# Fitting a minibinder to ferrous iron transport protein A

The surface this minibinder covers on bacterial ferrous iron transport protein A is built around an exposed strand edge. On one side, helices present leucine and isoleucine side chains among polar neighbours. On the other, a proline and an arginine sit on adjoining strands.

Target sequence: MTLSMLPLGTHARVTHIEGGHGIQRNLNQLGIHVGDVVSLARRGAFRGPFLILAHGMQVALGRGIAAHMEVEPLQEHVNEGDLHD

Starting binder, 93 residues: DNALPIGAHVTPDEKYLYILWQDGKRRTIRRYPLKRDPKTGLLSFILPRATQEQIERAADVIHRLGFNAVRIERIDDKGNHRVTLARLPDDDQ

Co-folded model of the target and the binder:
């Protein structure tokens, strides 16, 4: 899922940063890397930025940048009683 | 204090950020020297003694200037933060 779909306060791992080399390099320079655990602290109101938490820091990202970040929510519980259908 | 950012401006030479703060009917302008990291080229400044709401409002006004990424790092236990500004391409082709 994209970062913008993440429920507030949910921890997730960054699985992919989509786009050209410039976006990935620039996010890496800001301290955001594939494999990092992040959470969404605030959704942008009135076209405002998304505020994420990573490594004890906060990063406000515009909607266009946040759309390039794919995340996977961390599982807090594993149910092994029911396999899939 | 209880003042909140309501606007911002970066000088054309990128040496200063001005933030307009408002507390009730009172408005003040504060000037923040910008430093460029020679390794990354990113601009940063120190935001002294800021509450979480003040930080979020500062990020909002900075974002409205076209900085679509703003990193905020707490640098001490007194509420001082380093704020890094970036203009990233969001439609990279």
């Amino acid at each position: 899922m994209t970062l913008s779909m993440l429920p507030l306060g949910t921890h997730a791992r960054v699985t992919h940063i989509e786009g050209g080399h410039g976006i990935q390099r620039n996010l890496n320079q800001l301290g955001i890397h594939v494999g990092d655990v992040v959470s969404l602290a605030r959704r942008g109101a009135f076209r405002g930025p998304f505020l994420i938490l990573a490594h004890g820091m906060q990063v406000a990202l515009g909607r266009g940048i946040a759309a390039h970040m794919e995340v996977e929510p961390l599982q807090e519980h594993v149910n092994e009683g029911d396999l899939h259908d | 204090d209880n003042a909140l950012p309501i606007g911002a401006h970066v000088t054309p030479d990128e040496k200063y950020l001005y933030i307009l703060w408002q507390d009730g009917k009172r408005r003040t302008i504060r000037r923040y020297p910008l430093k460029r990291d020679p390794k990354t080229g990113l601009l940063s400044f120190i935001l002294p003694r800021a509450t979480q709401e003040q930080i979020e409002r500062a990020a909002d006004v900075i974002h409205r200037l076209g900085f679509n990424a703003v990193r905020i790092e707490r640098i001490d236990d007194k509420g001082n933060h380093r704020v890094t500004l970036a203009r990233l391409p969001d439609d990279d082709q």

The binder lays a strand along target Gln58, Ala60 and Gly62, rests a helix near target Arg42 and Pro49, and runs its C-terminal loop past target Leu27 and Ile65. Every structure and outcome here is computed, and none comes from a binding experiment. Each step makes one or two replacements in the parent, the best design so far, and is judged against it.

## The helix and the paired strand

Step 1. What do A59F and N68W do together? Binder Ala59, in the helix, grazes target Ala60. Binder Asn68, in the strand, makes a backbone hydrogen bond with target Gly62 and rests on Ile65.

Prediction: The modelled interaction gets much weaker. Trp68 keeps the old contacts and Phe59 presses on target Pro49 and Ala60, but the binder shifts, and its Asp60 loses a salt bridge to target Arg42. Added bulk probably displaces the helix, though either replacement could contribute.

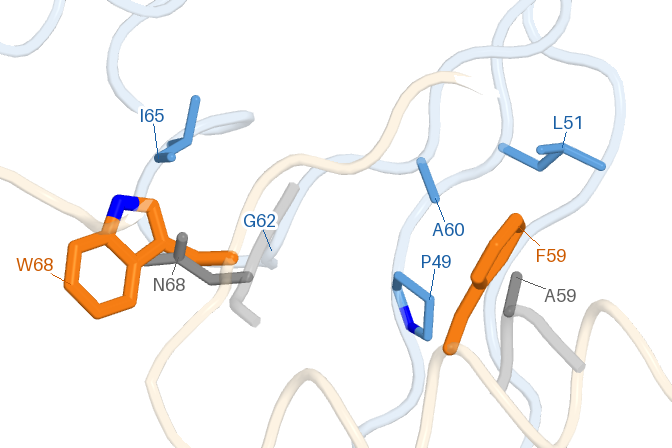
Binder N68W and A59F near target Pro49, Ala60, Gly62 and Ile65, with old side chains gray, new ones orange and target residues blue. Only one of the repeated predictions is pictured each time, with dashes for its possible hydrogen bonds; some don't hold up in repeat predictions, and the text doesn't count them.

Step 2. How does E56M fare with A69I? In the binder helix, Glu56 forms a salt bridge with target Arg42 and touches Leu51. In the binder strand, Ala69 lightly meets target Leu30, Ala60 and Leu61.

Prediction: This variant is far less likely to bind, by the model. It has no reliable placement on the target, so new contacts cannot be read. Lost charge at 56 and crowding at 69 are both plausible causes.

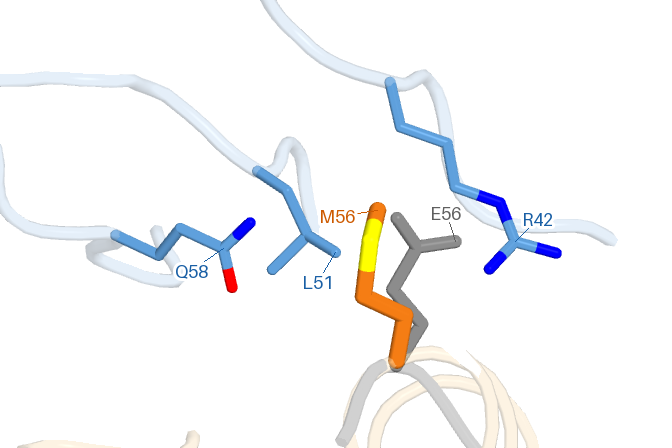
Binder E56M with target Arg42, Leu51 and Gln58.

Step 3. What about E56N with D90L? Binder Glu56 again starts against target Arg42 and Leu51, while Asp90, in the binder's C-terminal loop, lies on target Ile65.

Prediction: The pair is predicted to strengthen binding, and this variant becomes the parent. Asn56 still touches target Arg42, without the salt bridge, and Leu90 covers target Gly64 as well as Ile65. Leucine plausibly suits that nonpolar spot better than a carboxylate, but the two replacements' effects cannot be separated.

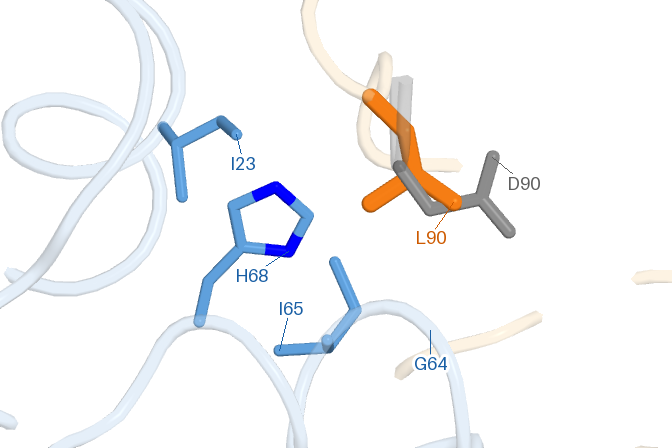
Binder D90L with target Ile23, Gly64, Ile65 and His68.

Step 4. What does A69I do alone, enlarging the binder alanine that skims target Leu30, Ala60 and Leu61?

Prediction: It is predicted to be severely damaging. Again the binder finds no dependable position, so this replacement is enough to reproduce the result of step 2. The surroundings are hydrophobic, but there seems to be too little room for a branched side chain.

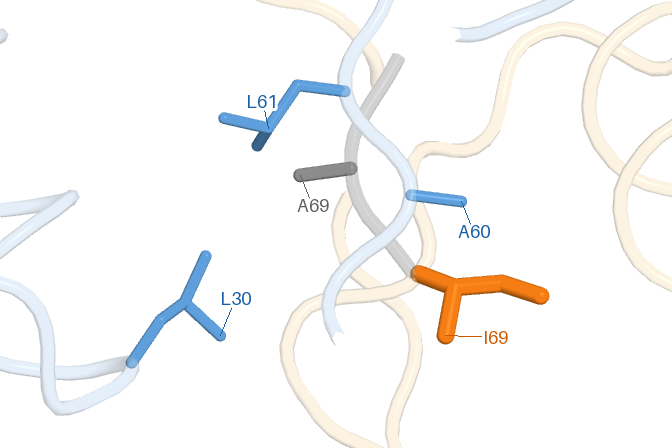
Binder A69I, overlaid on the parent's pose, with target Leu30, Ala60 and Leu61.

Step 5. What follows from N68D and E73R, at opposite ends of the binder strand? Asn68 contacts target Gly62 and Ile65, and Glu73 just reaches target Met57.

Prediction: The combination is predicted to be tolerated, with no real change, and the parent stays. Asp68 keeps the same contacts, Arg73 lies against target Met57, and binder Ala86 meets target Leu30. A neutral pair can mean two harmless replacements or two that cancel.

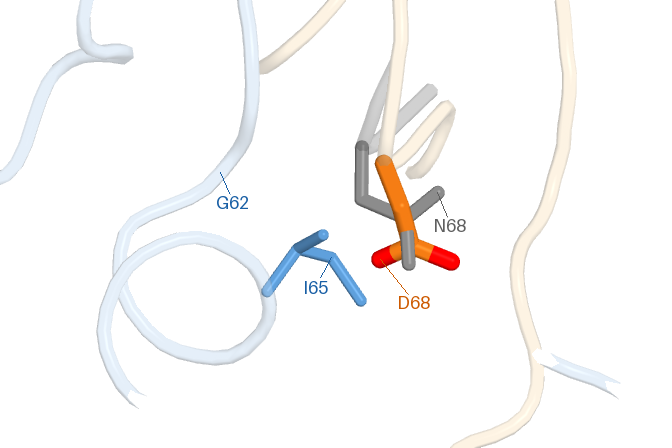
Binder N68D with target Gly62 and Ile65.

Step 6. How do Q52R and V70I affect the interface? Gln52, in the binder helix, hydrogen-bonds to target Gln58, and binder Val70 pairs its backbone with target Ala60.

Prediction: Binding is predicted to weaken greatly. Ile70 preserves the backbone bond, but Arg52 only brushes target Gln58, and a new contact between binder Leu42 and target Leu30 does not compensate. The cost may come from the missing hydrogen bond, extra bulk on the strand, or both.

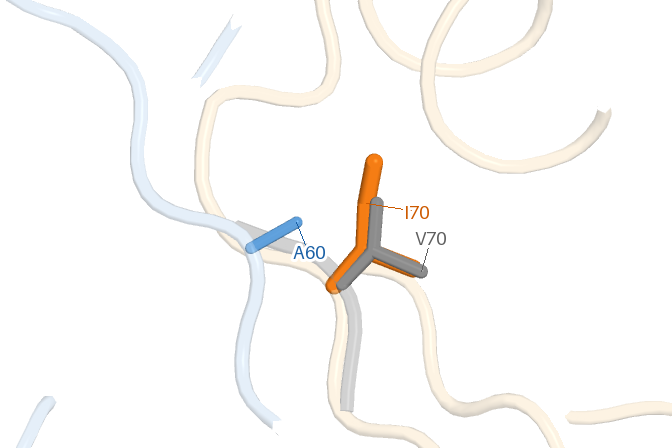
Binder V70I beside target Ala60.

Step 7. What happens with D60Q, at the binder helix aspartate that forms a salt bridge with target Arg42?

Prediction: The modelled interaction gets weaker. Gln60 makes only glancing contact with target Pro49, and the salt bridge is gone. A neutral amide cannot balance arginine's positive charge as a carboxylate does, which likely explains the loss.

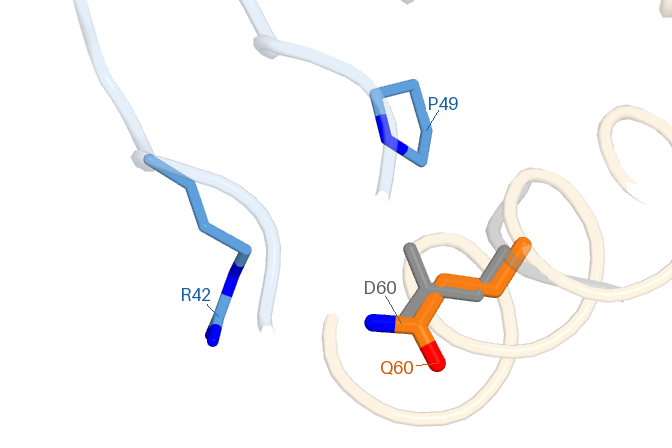
Binder D60Q with target Arg42 and Pro49.

Step 8. What does N68D do by itself, where the binder's asparagine bonds to the backbone of target Gly62 and leans on Ile65?

Prediction: By the model, this variant is less likely to bind. Both contacts persist, and binder Ala86 again meets target Leu30, so the contacts do not explain the drop. A charge beside hydrophobic Ile65 may be costly. The comparison with step 5 suggests that E73R offsets the penalty there.

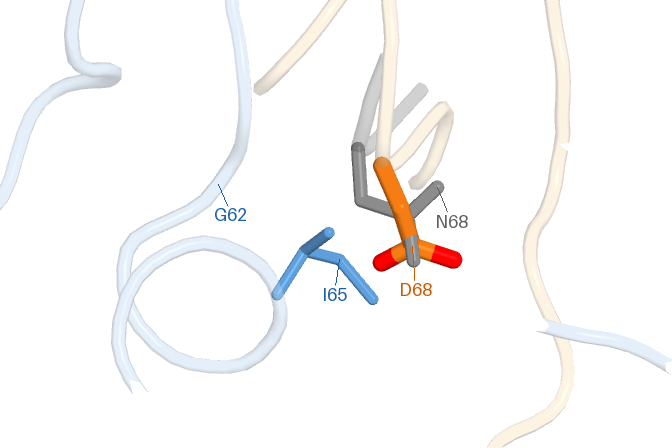
The single binder replacement N68D with target Gly62 and Ile65.

## Around target Leu30 and the binder's C-terminal loop

Step 9. What is the effect of R71V? Arg71, on the binder strand, hydrogen-bonds to the backbone of target Gln29 and Leu30 and lies against Leu30, Met57 and Val59.

Prediction: The modelled interaction is essentially unchanged, so the parent keeps its arginine. Val71 retains contact with target Leu30 and Val59 while giving up Met57 and the hydrogen bonds. Nonpolar contact may be what counts here, or valine's preference for strands may repay what is lost.

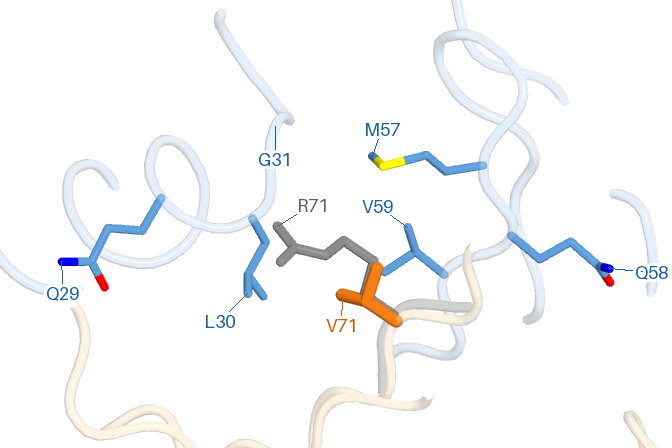
Binder R71V with target Gln29, Leu30, Met57 and Val59.

Step 10. How does the binder respond to L42R and L88K? Its Leu42, on another strand, grazes target Gln29 and Leu30. Its Leu88, in the loop, nestles among target Asn26, Leu27, Leu30 and Ile65.

Prediction: Together they are predicted to weaken binding sharply. The binder's new Arg42 hydrogen-bonds to target Gln29, but Lys88 holds no lasting contact, and binder Leu90 leaves target Gly64. Putting a charge into a largely hydrophobic patch is the likelier cause, although the pair does not isolate it.

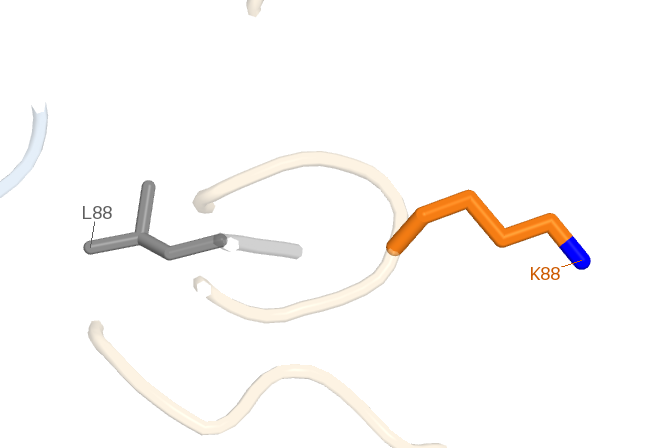
Binder L88K, with the parent overlaid on the variant's pose.

Step 11. What if the binder strand takes A69K and R71E? Ala69 sits lightly against target Leu30, Ala60 and Leu61, while Arg71 spans target Gln29, Leu30, Met57 and Val59.

Prediction: Binding becomes far less likely, by the model. No trustworthy arrangement of the complex emerges. A long, charged lysine would fit poorly in the tight space inferred from step 4, and glutamate at 71 may add its own penalty.

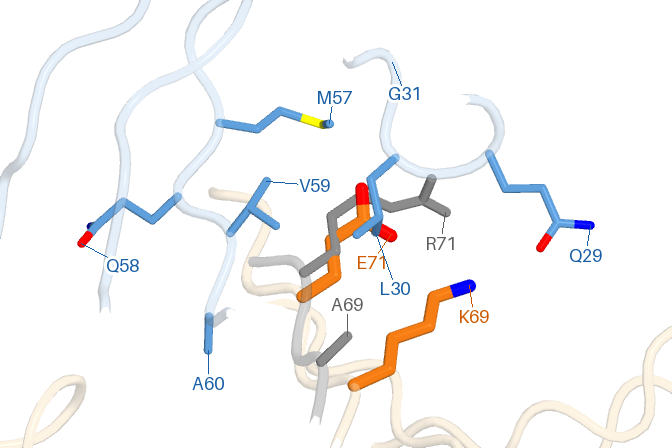
Binder R71E and A69K with target Gln29, Leu30, Met57, Val59 and Ala60.

Step 12. What comes of D91S, at a binder loop aspartate that only just reaches target Gly19?

Prediction: The replacement is predicted to be tolerated but brings no gain, and it is not carried forward. Ser91 has no consistent partner on the target. This position probably lies too far out on the rim for either side chain to matter much.

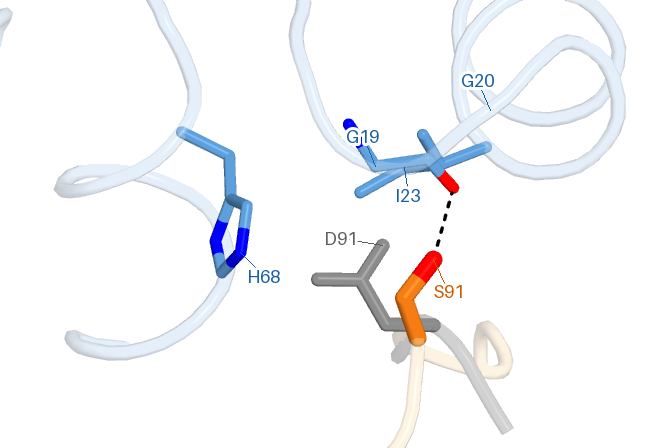
Binder D91S with target Gly19, Gly20, Ile23 and His68.

Step 13. How do L42I and L88G compare with the parent? Binder Leu42 skims target Gln29 and Leu30, and binder Leu88 sits against target Asn26, Leu27, Leu30 and Ile65.

Prediction: The modelled interaction gets far weaker. Ile42 rests on target Gln29, but Gly88 makes only faint contact with target Asn26 and Ile65. Binder Leu90 also loses Ile65, though binder Thr84, Arg87 and Pro89 pick up contacts. Glycine removes the side chain and adds flexibility, so, as in step 10, suspicion falls on position 88, with position 42 not excluded.

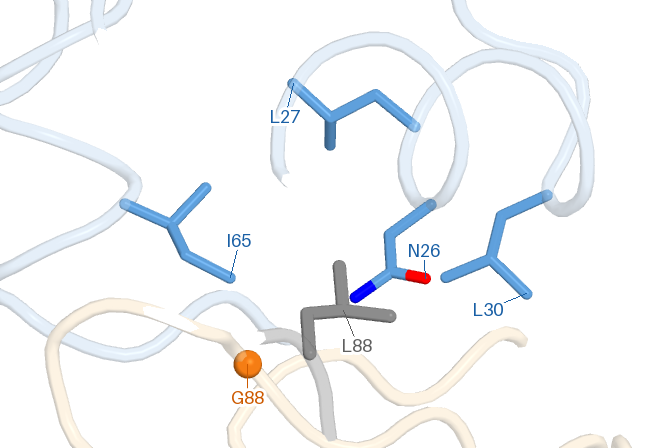
Binder L88G with target Asn26, Leu27, Leu30 and Ile65.

## Both flanks of the target's edge strand

Step 14. What do N68P and P89R bring? Binder Asn68 meets target Gly62 and Ile65, and Pro89, in the binder loop, brushes target Ile23 and Asn26.

Prediction: This pair is predicted to be highly damaging. Pro68 keeps the backbone bond and the Ile65 contact, and Arg89 hardly reaches target Asn26. Although binder Ala86 and Arg87 gain contacts, Leu88 lets go of target Asn26 and Leu27, and Leu90 of target Gly64. Adding one proline and removing another may reshape the backbone enough to unseat the loop.

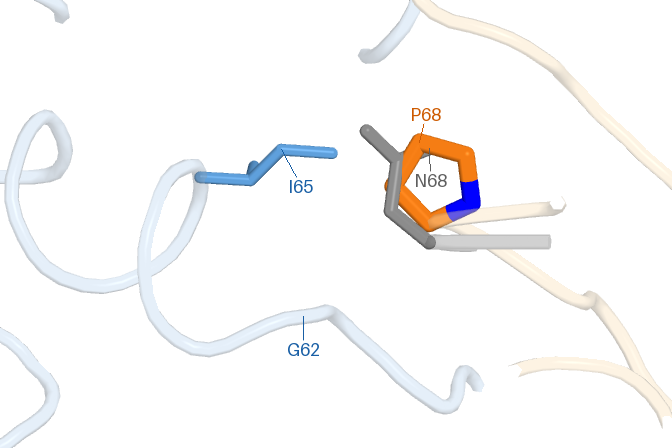
Binder N68P with target Gly62 and Ile65.

Step 15. And if P89R comes with Q52E? Binder Pro89 lightly touches target Ile23 and Asn26, while binder Gln52 hydrogen-bonds to target Gln58.

Prediction: A large weakening of binding is predicted. Glu52 has no stable contact, Arg89 stays marginal, and binder Leu90 gains target His68. Both replacements tried at 52 lose the bond to Gln58, which suggests it matters. However, P89R also appears in two much weaker variants, so the cause remains unresolved.

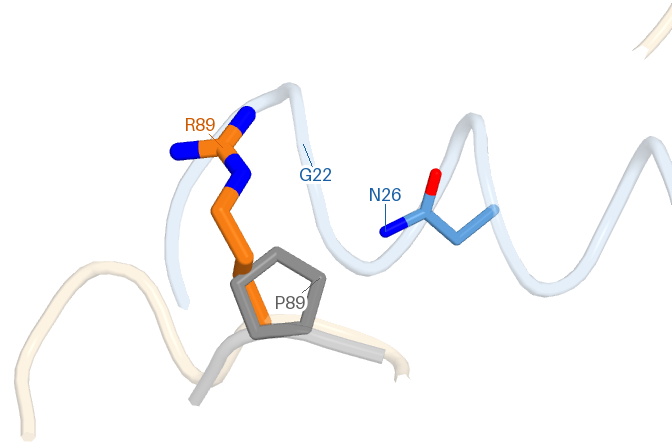
Binder P89R with target Gly22 and Asn26.

Step 16. What does A59W do in the binder helix, where alanine makes slight contact with target Pro49 and Ala60?

Prediction: The model makes this variant much less likely to bind. Trp59 spreads over target Pro49, Ala60, Leu61 and Gly62, but binder Asp60 loses its salt bridge, His63 leaves target Pro49, and Arg71 loses its hydrogen bond to target Leu30. The helix losses echo step 1, suggesting that a large ring here pushes its neighbours off the target.

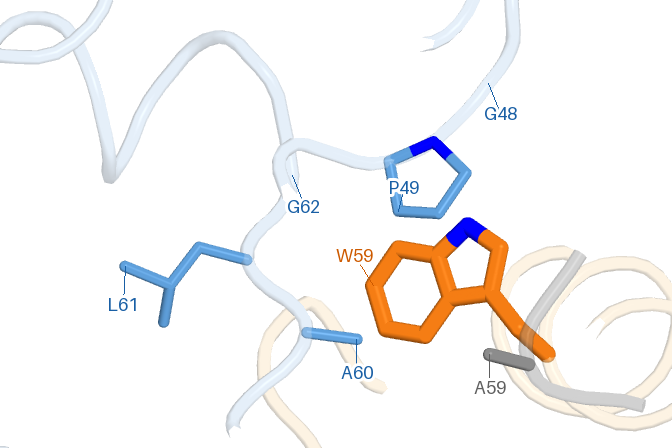
Binder A59W with target Gly48, Pro49, Ala60, Leu61 and Gly62.

Step 17. How does L88I fare, moving the branch point of the binder side chain that touches target Asn26, Leu27, Leu30 and Ile65?

Prediction: The replacement is predicted to be advantageous, and it is kept. Ile88 holds on to target Asn26, Leu27 and Ile65 and trades Leu30 for Ile23. Unlike lysine or glycine, isoleucine preserves the hydrophobic bulk, and its shape apparently matches this patch better than leucine's.

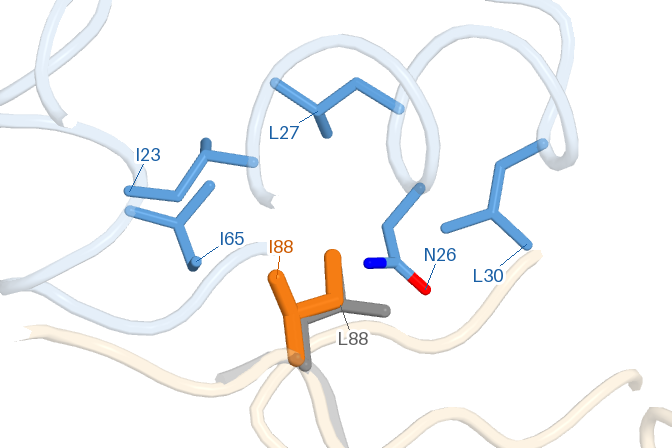
Binder L88I with target Ile23, Asn26, Leu27, Leu30 and Ile65.

## The whole interface

The best design of the series carries E56N, L88I and D90L. Its interface is confidently predicted, and its modelled interaction is much stronger than that of the starting binder.

Final sequence: DNALPIGAHVTPDEKYLYILWQDGKRRTIRRYPLKRDPKTGLLSFILPRATQEQINRAADVIHRLGFNAVRIERIDDKGNHRVTLARIPLDDQ

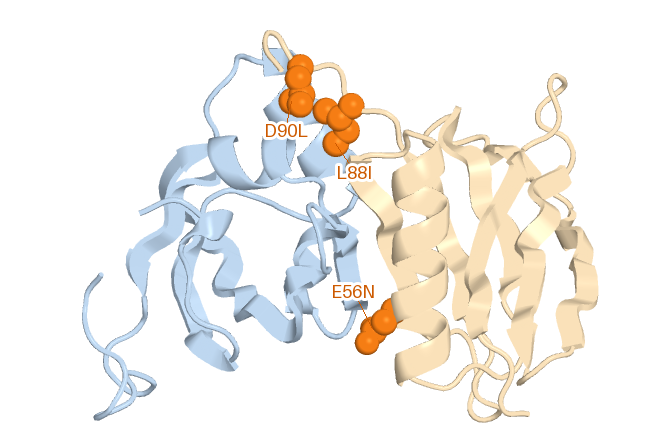
The final complex, with the target pale blue, the binder pale orange and side chains that differ from the start as orange spheres.

The predictions favor a binder strand whose positions 68, 70 and 72 pair through the backbone with target Gly62, Ala60 and Gln58. Those bonds are not sufficient, since several weaker variants keep them. Position 69 does best as alanine, and neutral asparagine is preferred to aspartate at 68. Position 71 accepts either arginine or valine against target Leu30 and Val59.

In the binder helix, they favor a small residue at 59, aspartate at 60 to pair with target Arg42 and, less certainly, glutamine at 52 to bond with target Gln58. Position 56 can do without its charge, at least alongside D90L. In the loop, they favor hydrophobic side chains around target Ile65: isoleucine at 88 and probably leucine at 90.

The choices to avoid, by the model, are bulk at binder positions 59 and 69, loss of the charge at 60 and, judging from paired replacements, lysine or glycine at 88. Extra contacts from a larger side chain are a poor trade when they displace the helix or the loop from the target.